# Mutating a minibinder against 5-formyltetrahydrofolate cyclo-ligase

The target was 5-formyltetrahydrofolate cyclo-ligase from Alicyclobacillus.

Target sequence: MDKQALRQQYRVKRAAIVPDARRRQEEAICAHAQAWLRELSTNGFLGLYAAVHGEVDLAPLAEALLREGASVAFPRVEGPAQMEFCAVQSLADLHAGAYGIPAPGPRAPVVPPGEMAAVLVPGLAFAADGTRLGYGGGFYDRYFKRPEAASIRRIGVCFVEQLADALPRHPHDVRMHQLLTERGLAPCRW

Starting minibinder: SPSRAGISDEEWEHAKALLERLQAEHDGDPDFDAERALEAFAEELPELTEEQLAAVIVAVFFR

Computed backbone of the complex, before any changes:
Amino acid sequence: MDKQALRQQYRVKRAAIVPDARRRQEEAICAHAQAWLRELSTNGFLGLYAAVHGEVDLAPLAEALLREGASVAFPRVEGPAQMEFCAVQSLADLHAGAYGIPAPGPRAPVVPPGEMAAVLVPGLAFAADGTRLGYGGGFYDRYFKRPEAASIRRIGVCFVEQLADALPRHPHDVRMHQLLTERGLAPCRW
Amino acid sequence: SPSRAGISDEEWEHAKALLERLQAEHDGDPDFDAERALEAFAEELPELTEEQLAAVIVAVFFR
């Protein structure tokens, strides 16, 4: 299988979701996640993401979690294929930096990977065996290979249109533990 | 726009297209990531600053 061809296919599939359906799917995803993630947050930080490229918009979920006092972190790119999760108190703490992706500012505290309970991971496609097709930069894969990140629960987030029967996986690609879609949370089968 | 790091729209689209070509050429290389891409990219577009190249890399590759 050709990863670049698959990336293009799934970009098209995601872009084709009708706006009204997309909005309802995003609402369902956030609703499925809220109570479950609140429970996880008692054990550490929840890593979310600021949606770009037509990813599932988690802003309503992030706002709800922050309102409930959960510990929430967002990624900040630190260099090529390097990122950290940084704590935020509000979505207003996210700024469009040199990279154009909303991210915590330079003064936001870095959360050590050992303090992260779970991370919601975006991607172009996901398979039931936990394989993730990302954009090819290696940011999340490199982050999760850090020794202190071994205990982090990895949850792939996508629309059901982004589910694939099979995806190519290299030995260094990390697998998701669970997938979150508008149908709810499902365990992956490694 | 801030996502473009001071690169014109035409230069930005050219740089993105070049980066996507580089990614396709390395599709079978499991070690090709954003760090490797920056190294190759800098050799191909020496007129862009490291900050400008990194902005294109992140725009295409981050996730």

All structures and binding effects here are model predictions, and experiments might show something different.

## Pro2Thr

The first mutant, Pro2Thr, left computed binding about level with the starting design. Neither residue made a lasting contact with the target from this N-terminal loop. Elsewhere, the backbone of binder Pro30 lost its hydrogen bond to target His172, at no evident cost. The starting design remained the current lead.

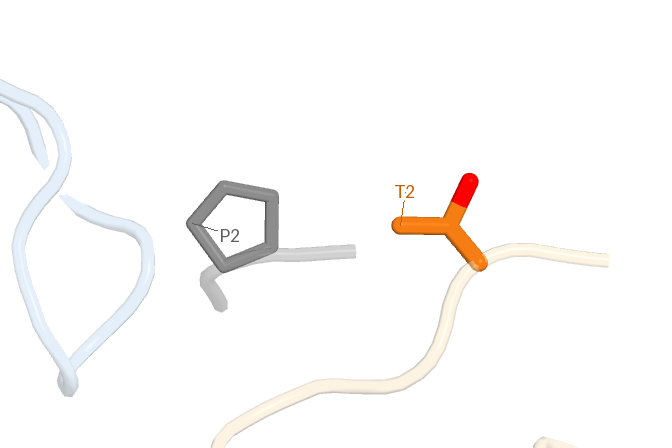
Pro2Thr, with the old binder superposed on the new pose, the old side chain gray and the new one orange; target residues, blue in close-ups, are too distant to appear. Throughout, dashed lines are the polar contacts of just the one model drawn; the text goes by what most predictions agree on, which may be fewer bonds.

## Ala55Thr

With Ala55Thr, in the binder's third helix, predicted affinity was essentially unchanged. Threonine only grazed target Ala98 and Tyr99, as alanine had, and binder Pro30 again lost its bond to target His172. The mutation was not kept.

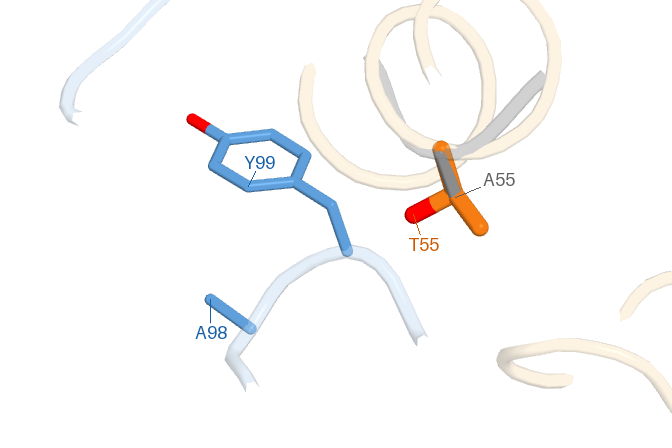
Ala55Thr with target Ala98 and Tyr99.

## Pro2Ser, Gln23Val and Leu53Phe

Combining Pro2Ser, Gln23Val and Leu53Phe sent computed binding down, and the mutant could not be placed reliably on the target. Binder Pro2 and Leu53 had been outside the interface, but Gln23, in the first helix, had hydrogen-bonded to target Gln4 and the backbone of target Tyr135. A valine side chain cannot make such bonds, so Gln23Val was a plausible cause, though it was never tested alone. All three were dropped.

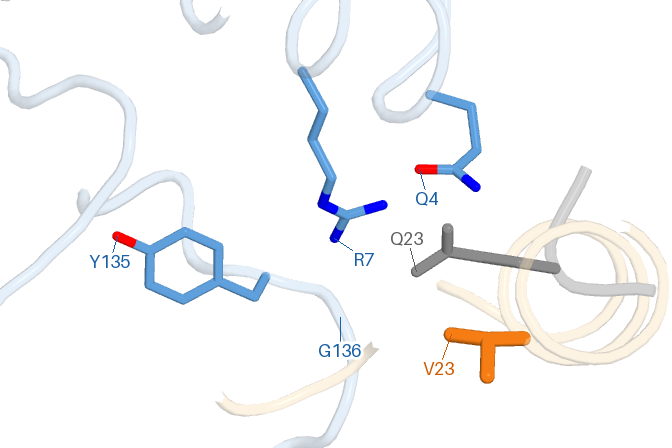
Gln23Val with target Gln4, Arg7, Tyr135 and Gly136.

## Arg63Gly

The modelled interface improved when Arg63Gly removed the binder's last side chain. The arginine had looked well engaged: it lay against target Tyr49, Pro122 and Tyr135, formed a salt bridge with Glu55, and hydrogen-bonded to the backbones of Ala50 and Tyr135. Glycine kept only the bond from its own backbone to target Arg132.

Other contacts shifted too. Binder Asp27 met target Asp2, the backbone of binder Phe62 bonded to target His53, and binder Asp31 replaced Pro30 as the partner of target His172. Perhaps burying a large charged group had cost more than its contacts repaid, or glycine let the terminus settle more easily. This mutant became the current lead.

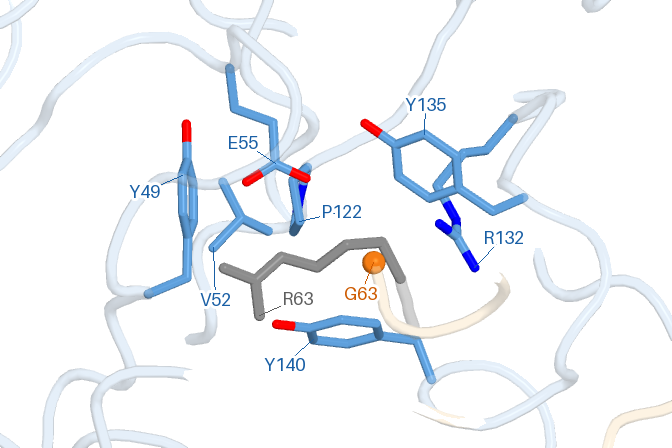
Arg63Gly with target Tyr49, Glu55, Pro122, Arg132 and Tyr135 among the surrounding residues.

## Asp27Tyr, Phe32Asp and Glu35Gln

The mutant carrying Asp27Tyr, Phe32Asp and Glu35Gln was far inferior to the current lead by the score, with no trustworthy binding mode. Binder Asp27 had hydrogen-bonded to the backbone of target Gln4, although it sat near the like charge of target Asp2. Binder Phe32 had only brushed target Gly136, and Glu35, in the second helix, had formed a salt bridge with target Arg142. Losing that charge pair may have hurt, as may disturbing the binder's loop, but the effects could not be separated. None was retained.

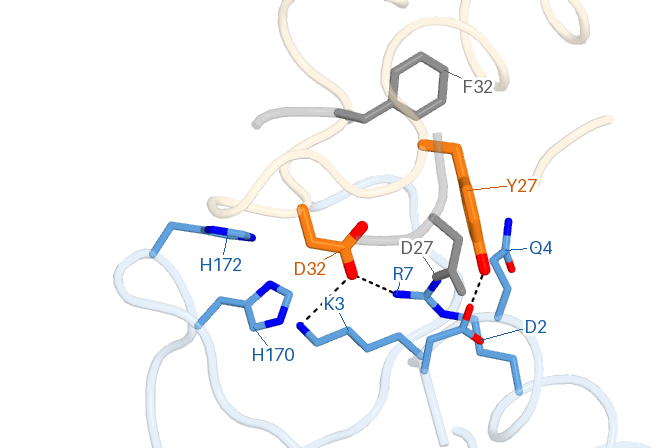
Asp27Tyr and Phe32Asp with target Asp2, Lys3, Gln4, Arg7, His170 and His172.

## Ala34Phe

Ala34Phe made predicted affinity much lower and left the binder's position uncertain. The alanine, in the second helix, had nestled among target Pro80, Ala81, Gly137 and Phe139, with a main-chain hydrogen bond to Gly137. Such a close approach probably left no room for a phenyl ring. Alanine stayed.

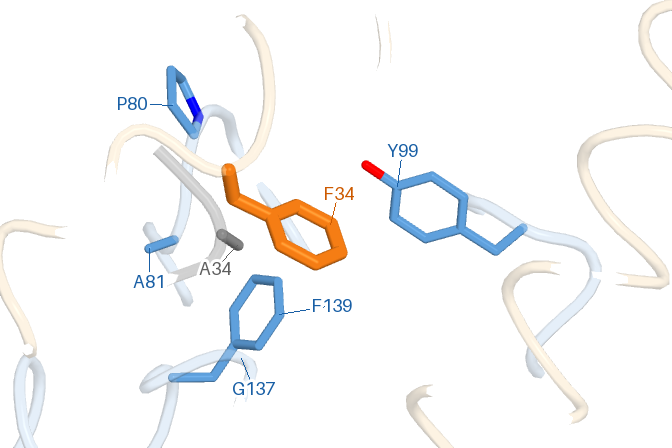
Ala34Phe with target Pro80, Ala81, Tyr99, Gly137 and Phe139.

## Asp31Trp, Leu38Tyr and Val60Met

Under Asp31Trp, Leu38Tyr and Val60Met together, the modelled interface deteriorated. In the binder's loop, Trp31 rested against target His172 without the aspartate's hydrogen bond. Binder Tyr38 touched target Pro80 as leucine had, while Met60 skimmed target Tyr135 and lost valine's faint contact with His53. Binder Ala34 also came away from target Pro80. The extra bulk reached no new partners, though no single mutation could be blamed, and the set was discarded.

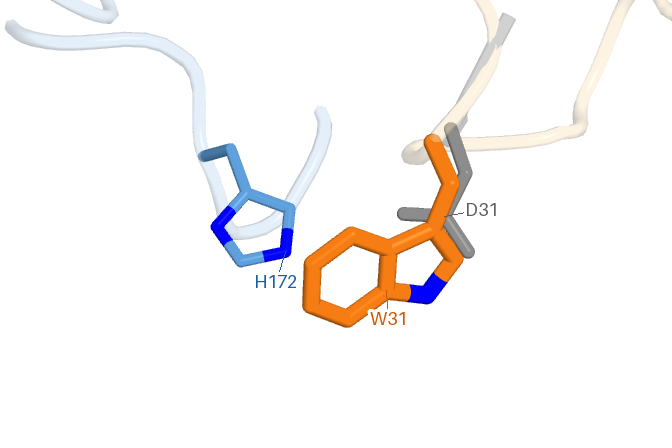
Asp31Trp with target His172.

## Asp33Lys

Computed binding fell steeply with Asp33Lys, and no convincing complex emerged. Binder Asp33, just before the second helix, had formed a salt bridge with target Arg142. Reversing its charge presumably turned attraction into repulsion, so the current lead kept its aspartate.

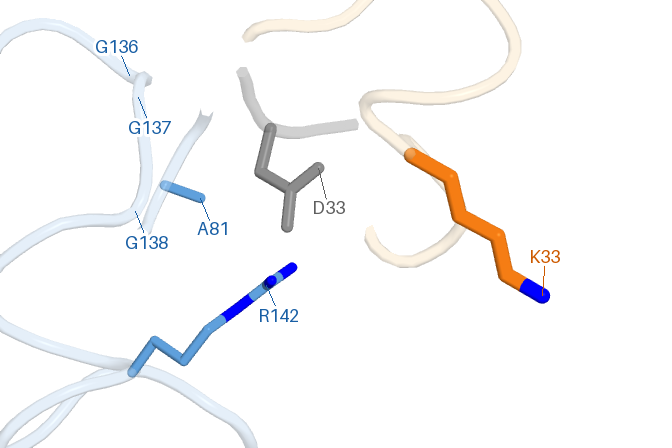
Asp33Lys, superposed on the earlier design's pose, with target Ala81, Gly136, Gly137, Gly138 and Arg142.

## Glu35Asp, Val60Pro and Phe62Met

Predicted affinity was far lower for Glu35Asp, Val60Pro and Phe62Met combined, and the docking was unreliable. Binder Phe62 had filled a hydrophobic pocket lined by target Pro75, Val77, Met83, Ile101, Phe139 and Tyr140, which a flexible methionine might fill less well. Proline at binder position 60 could have distorted the third helix, and the shorter Asp35 might have fallen short of target Arg142. Any of these could have contributed, and all were left behind.

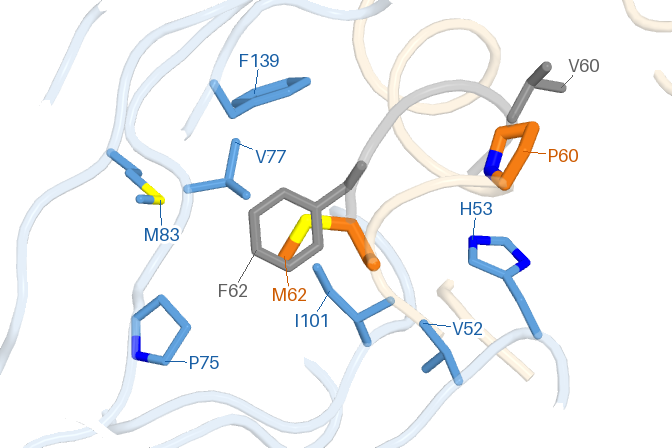
Phe62Met and Val60Pro, superposed on the earlier design's pose, with target His53, Pro75, Val77, Met83, Ile101 and Phe139 among their neighbours.

## Ala24Leu

Ala24Leu was neither superior nor inferior by the score. In the first helix, leucine made fuller contact with target Gln4 than alanine had, while binder Asp31 lost its hydrogen bond to target His172. Nonpolar contact with a polar side chain may have been worth little, and the current lead stood.

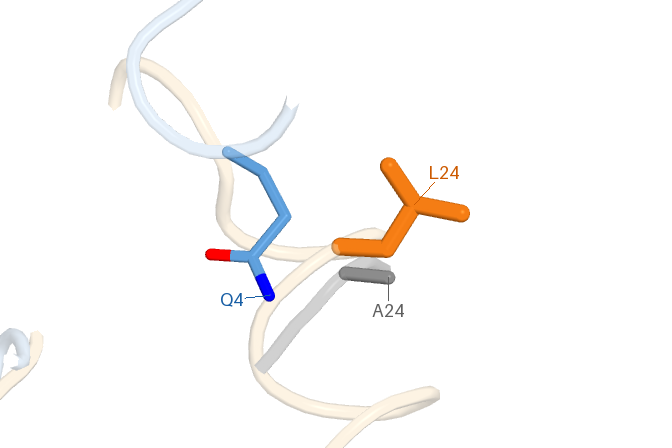
Ala24Leu with target Gln4.

## Ala54Met

Computed binding went up sharply with Ala54Met. From the third helix, alanine had reached only target Tyr99; methionine kept that contact and extended to Gly79 and Pro80. Its long, flexible, nonpolar side chain probably covered surface that alanine had left open between the target's tyrosine and proline rings. The mutant became the current lead.

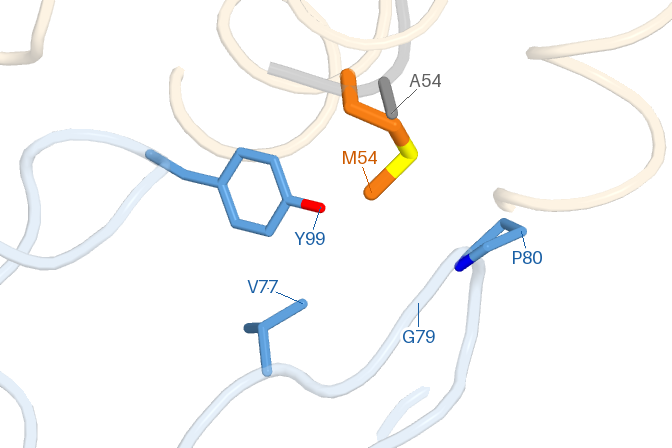
Ala54Met with target Val77, Gly79, Pro80 and Tyr99.

## His26Asn

His26Asn caused the modelled interface to deteriorate badly. Neither residue, in the first helix, held any persistent contact with the target, but the following loop changed its contacts. Binder Asp27 left target Asp2, binder Pro30 moved from target His170 to His172, and binder Asp33 lost its salt bridge with target Arg142. The histidine may have supported that loop from within the binder, and it was retained.

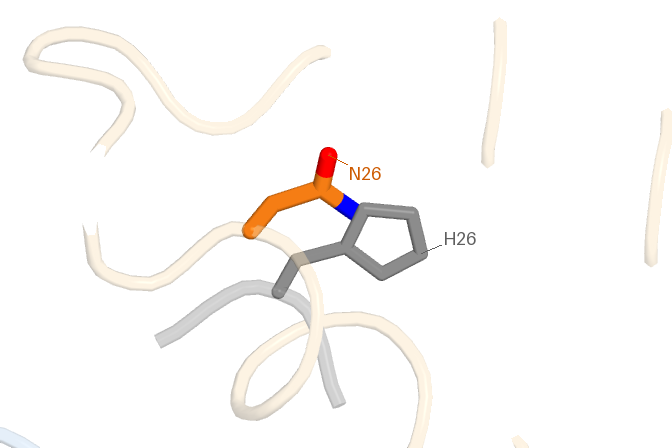
His26Asn, with no target residue near enough to be drawn.

## Val58Gln

By the score, Val58Gln was greatly inferior to the current lead. The valine, in the third helix, had sat against target Val77, Tyr99 and Ile101; glutamine kept Val77 and Tyr99 but lost Ile101. Binder Asp27 also gave up its bond to the backbone of target Lys3 and leaned on Gln4. A polar amide was probably a poor match for this hydrophobic patch, and valine stayed.

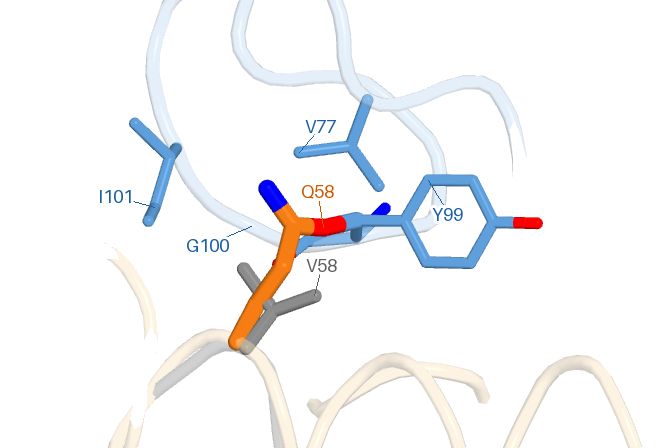
Val58Gln with target Val77, Tyr99, Gly100 and Ile101.

## Pro2Gln

Predicted affinity hardly moved with Pro2Gln. Like proline and threonine at this binder position, glutamine found no regular partner on the target. It was not adopted.

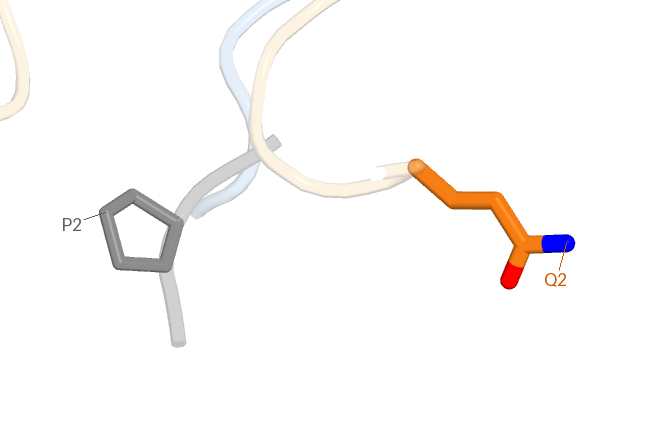
Pro2Gln, with the old binder superposed on the new pose and no target residue close enough to show.

## Ala59Gln

Ala59Gln left the modelled interface about as good as before. In the third helix, a glancing contact with target His53 became a hydrogen bond from the binder's backbone. That bond did not need glutamine, since Ala59 had made it in the starting design. The current lead was unchanged.

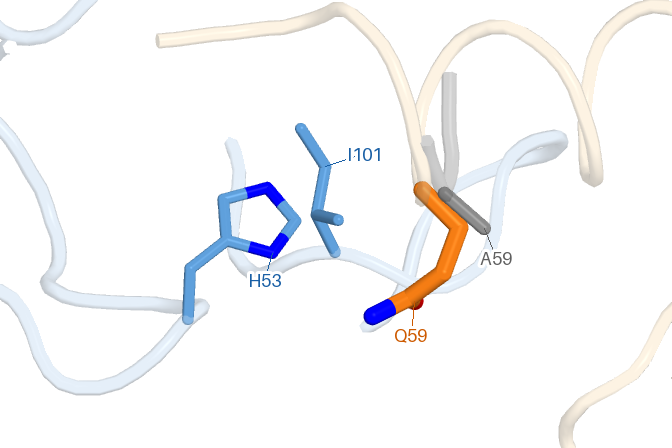
Ala59Gln with target His53 and Ile101.

## Ile7Leu, Glu39Lys and Phe61Met

Together, Ile7Leu, Glu39Lys and Phe61Met gave higher predicted affinity. Binder positions 7, in the N-terminal loop, and 39, in the second helix, stayed clear of the target. Met61, in the third helix, lay over target Gly136 and Gly137 as phenylalanine had, and added a main-chain hydrogen bond to Gly137. The slimmer side chain may have let the backbones approach, although indirect effects of the other two mutations could not be excluded. All three entered the current lead.

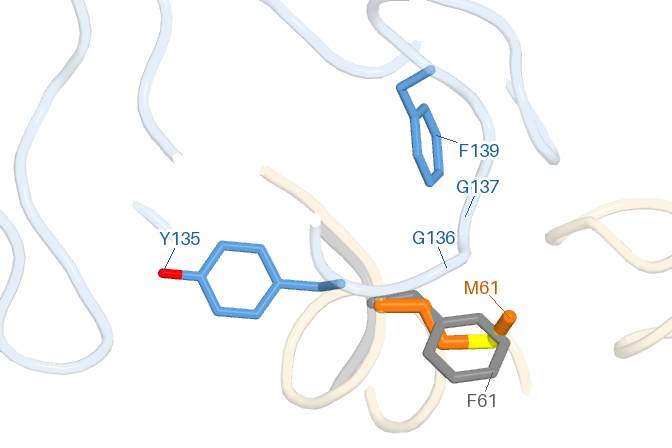
Phe61Met with target Tyr135, Gly136, Gly137 and Phe139.

## Gly63Asp

With Gly63Asp, computed binding went down. The binder's terminal aspartate formed a salt bridge with target Arg132 in place of glycine's backbone hydrogen bond and touched target Gly134 and Tyr135, while binder Asp27 gained contact with target Gln4. These contacts alone did not explain the decline. Since glycine had also outperformed arginine, the site may have penalized bulk or buried charge of either sign. Glycine was kept.

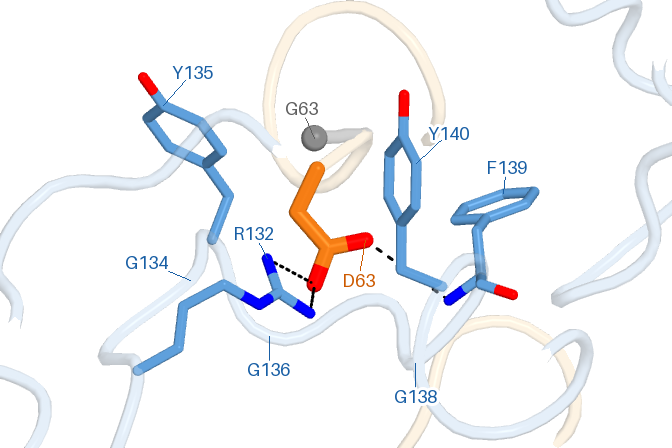
Gly63Asp with target Arg132, Gly134 and Tyr135 among the nearby residues.

## Arg4Asn

Arg4Asn made no appreciable difference to predicted affinity. This position in the binder's N-terminal loop did not engage the target with either side chain, and the mutation was not carried forward.

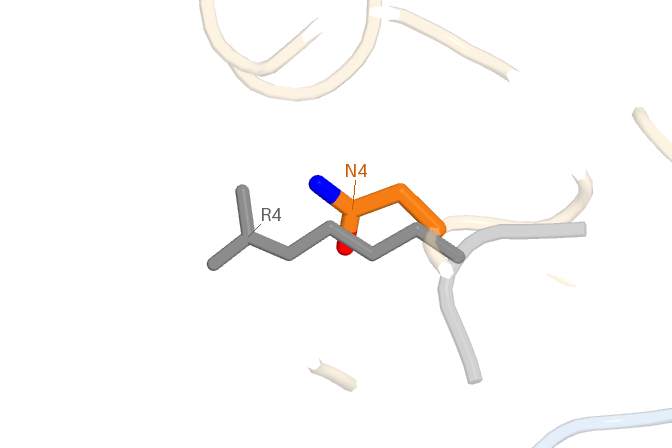
Arg4Asn, with no target residue within drawing distance.

## The final design

The best design carried Ile7Leu, Glu39Lys, Ala54Met, Phe61Met and Arg63Gly. Its computed binding was far above that of the starting design, and its interface was predicted with confidence.

Final sequence: SPSRAGLSDEEWEHAKALLERLQAEHDGDPDFDAERALKAFAEELPELTEEQLMAVIVAVMFG

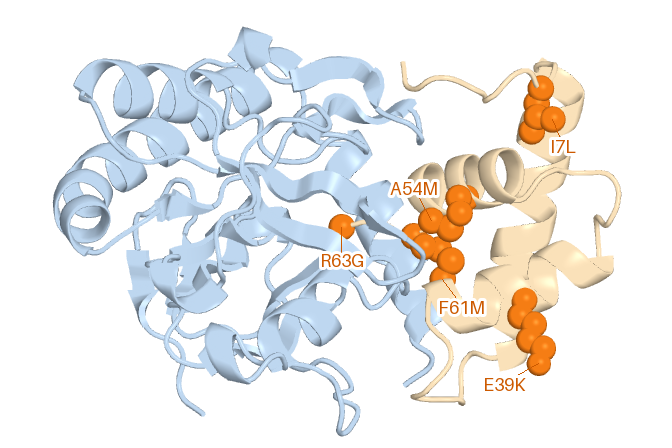
The final complex, with the target pale blue, the binder pale orange and the side chains that differ from the start as orange spheres.

## What the target wanted from a binder

The predictions favored nonpolar side chains along the binder's third helix and tail: a long methionine at 54 spanning target Gly79, Pro80 and Tyr99, and a compact valine at 58 against Val77, Tyr99 and Ile101. Binder Phe62 occupied the pocket around target Met83 and Phe139, though it was never replaced alone.

Close to the target's backbone, they favored small or slender residues: alanine at binder position 34 and, less certainly, methionine at 61, both with main-chain bonds to target Gly137. Glycine was preferred at 63, beside target Arg132.

Among polar contacts, the clearest preference was for an acid at binder position 33, facing target Arg142. Binder Glu35 shared that arginine, and Gln23 and Asp27 held the target's N-terminal region, but these three were changed only in combinations.

The models argued against bulk at binder position 34, positive charge at 33, a polar amide at 58, charged side chains at 63, and replacing His26, which seemed to matter without touching the target. Single mutations at 2, 4, 24, 55 and 59 offered no predicted gain, and extra contacts did not by themselves mean higher predicted affinity.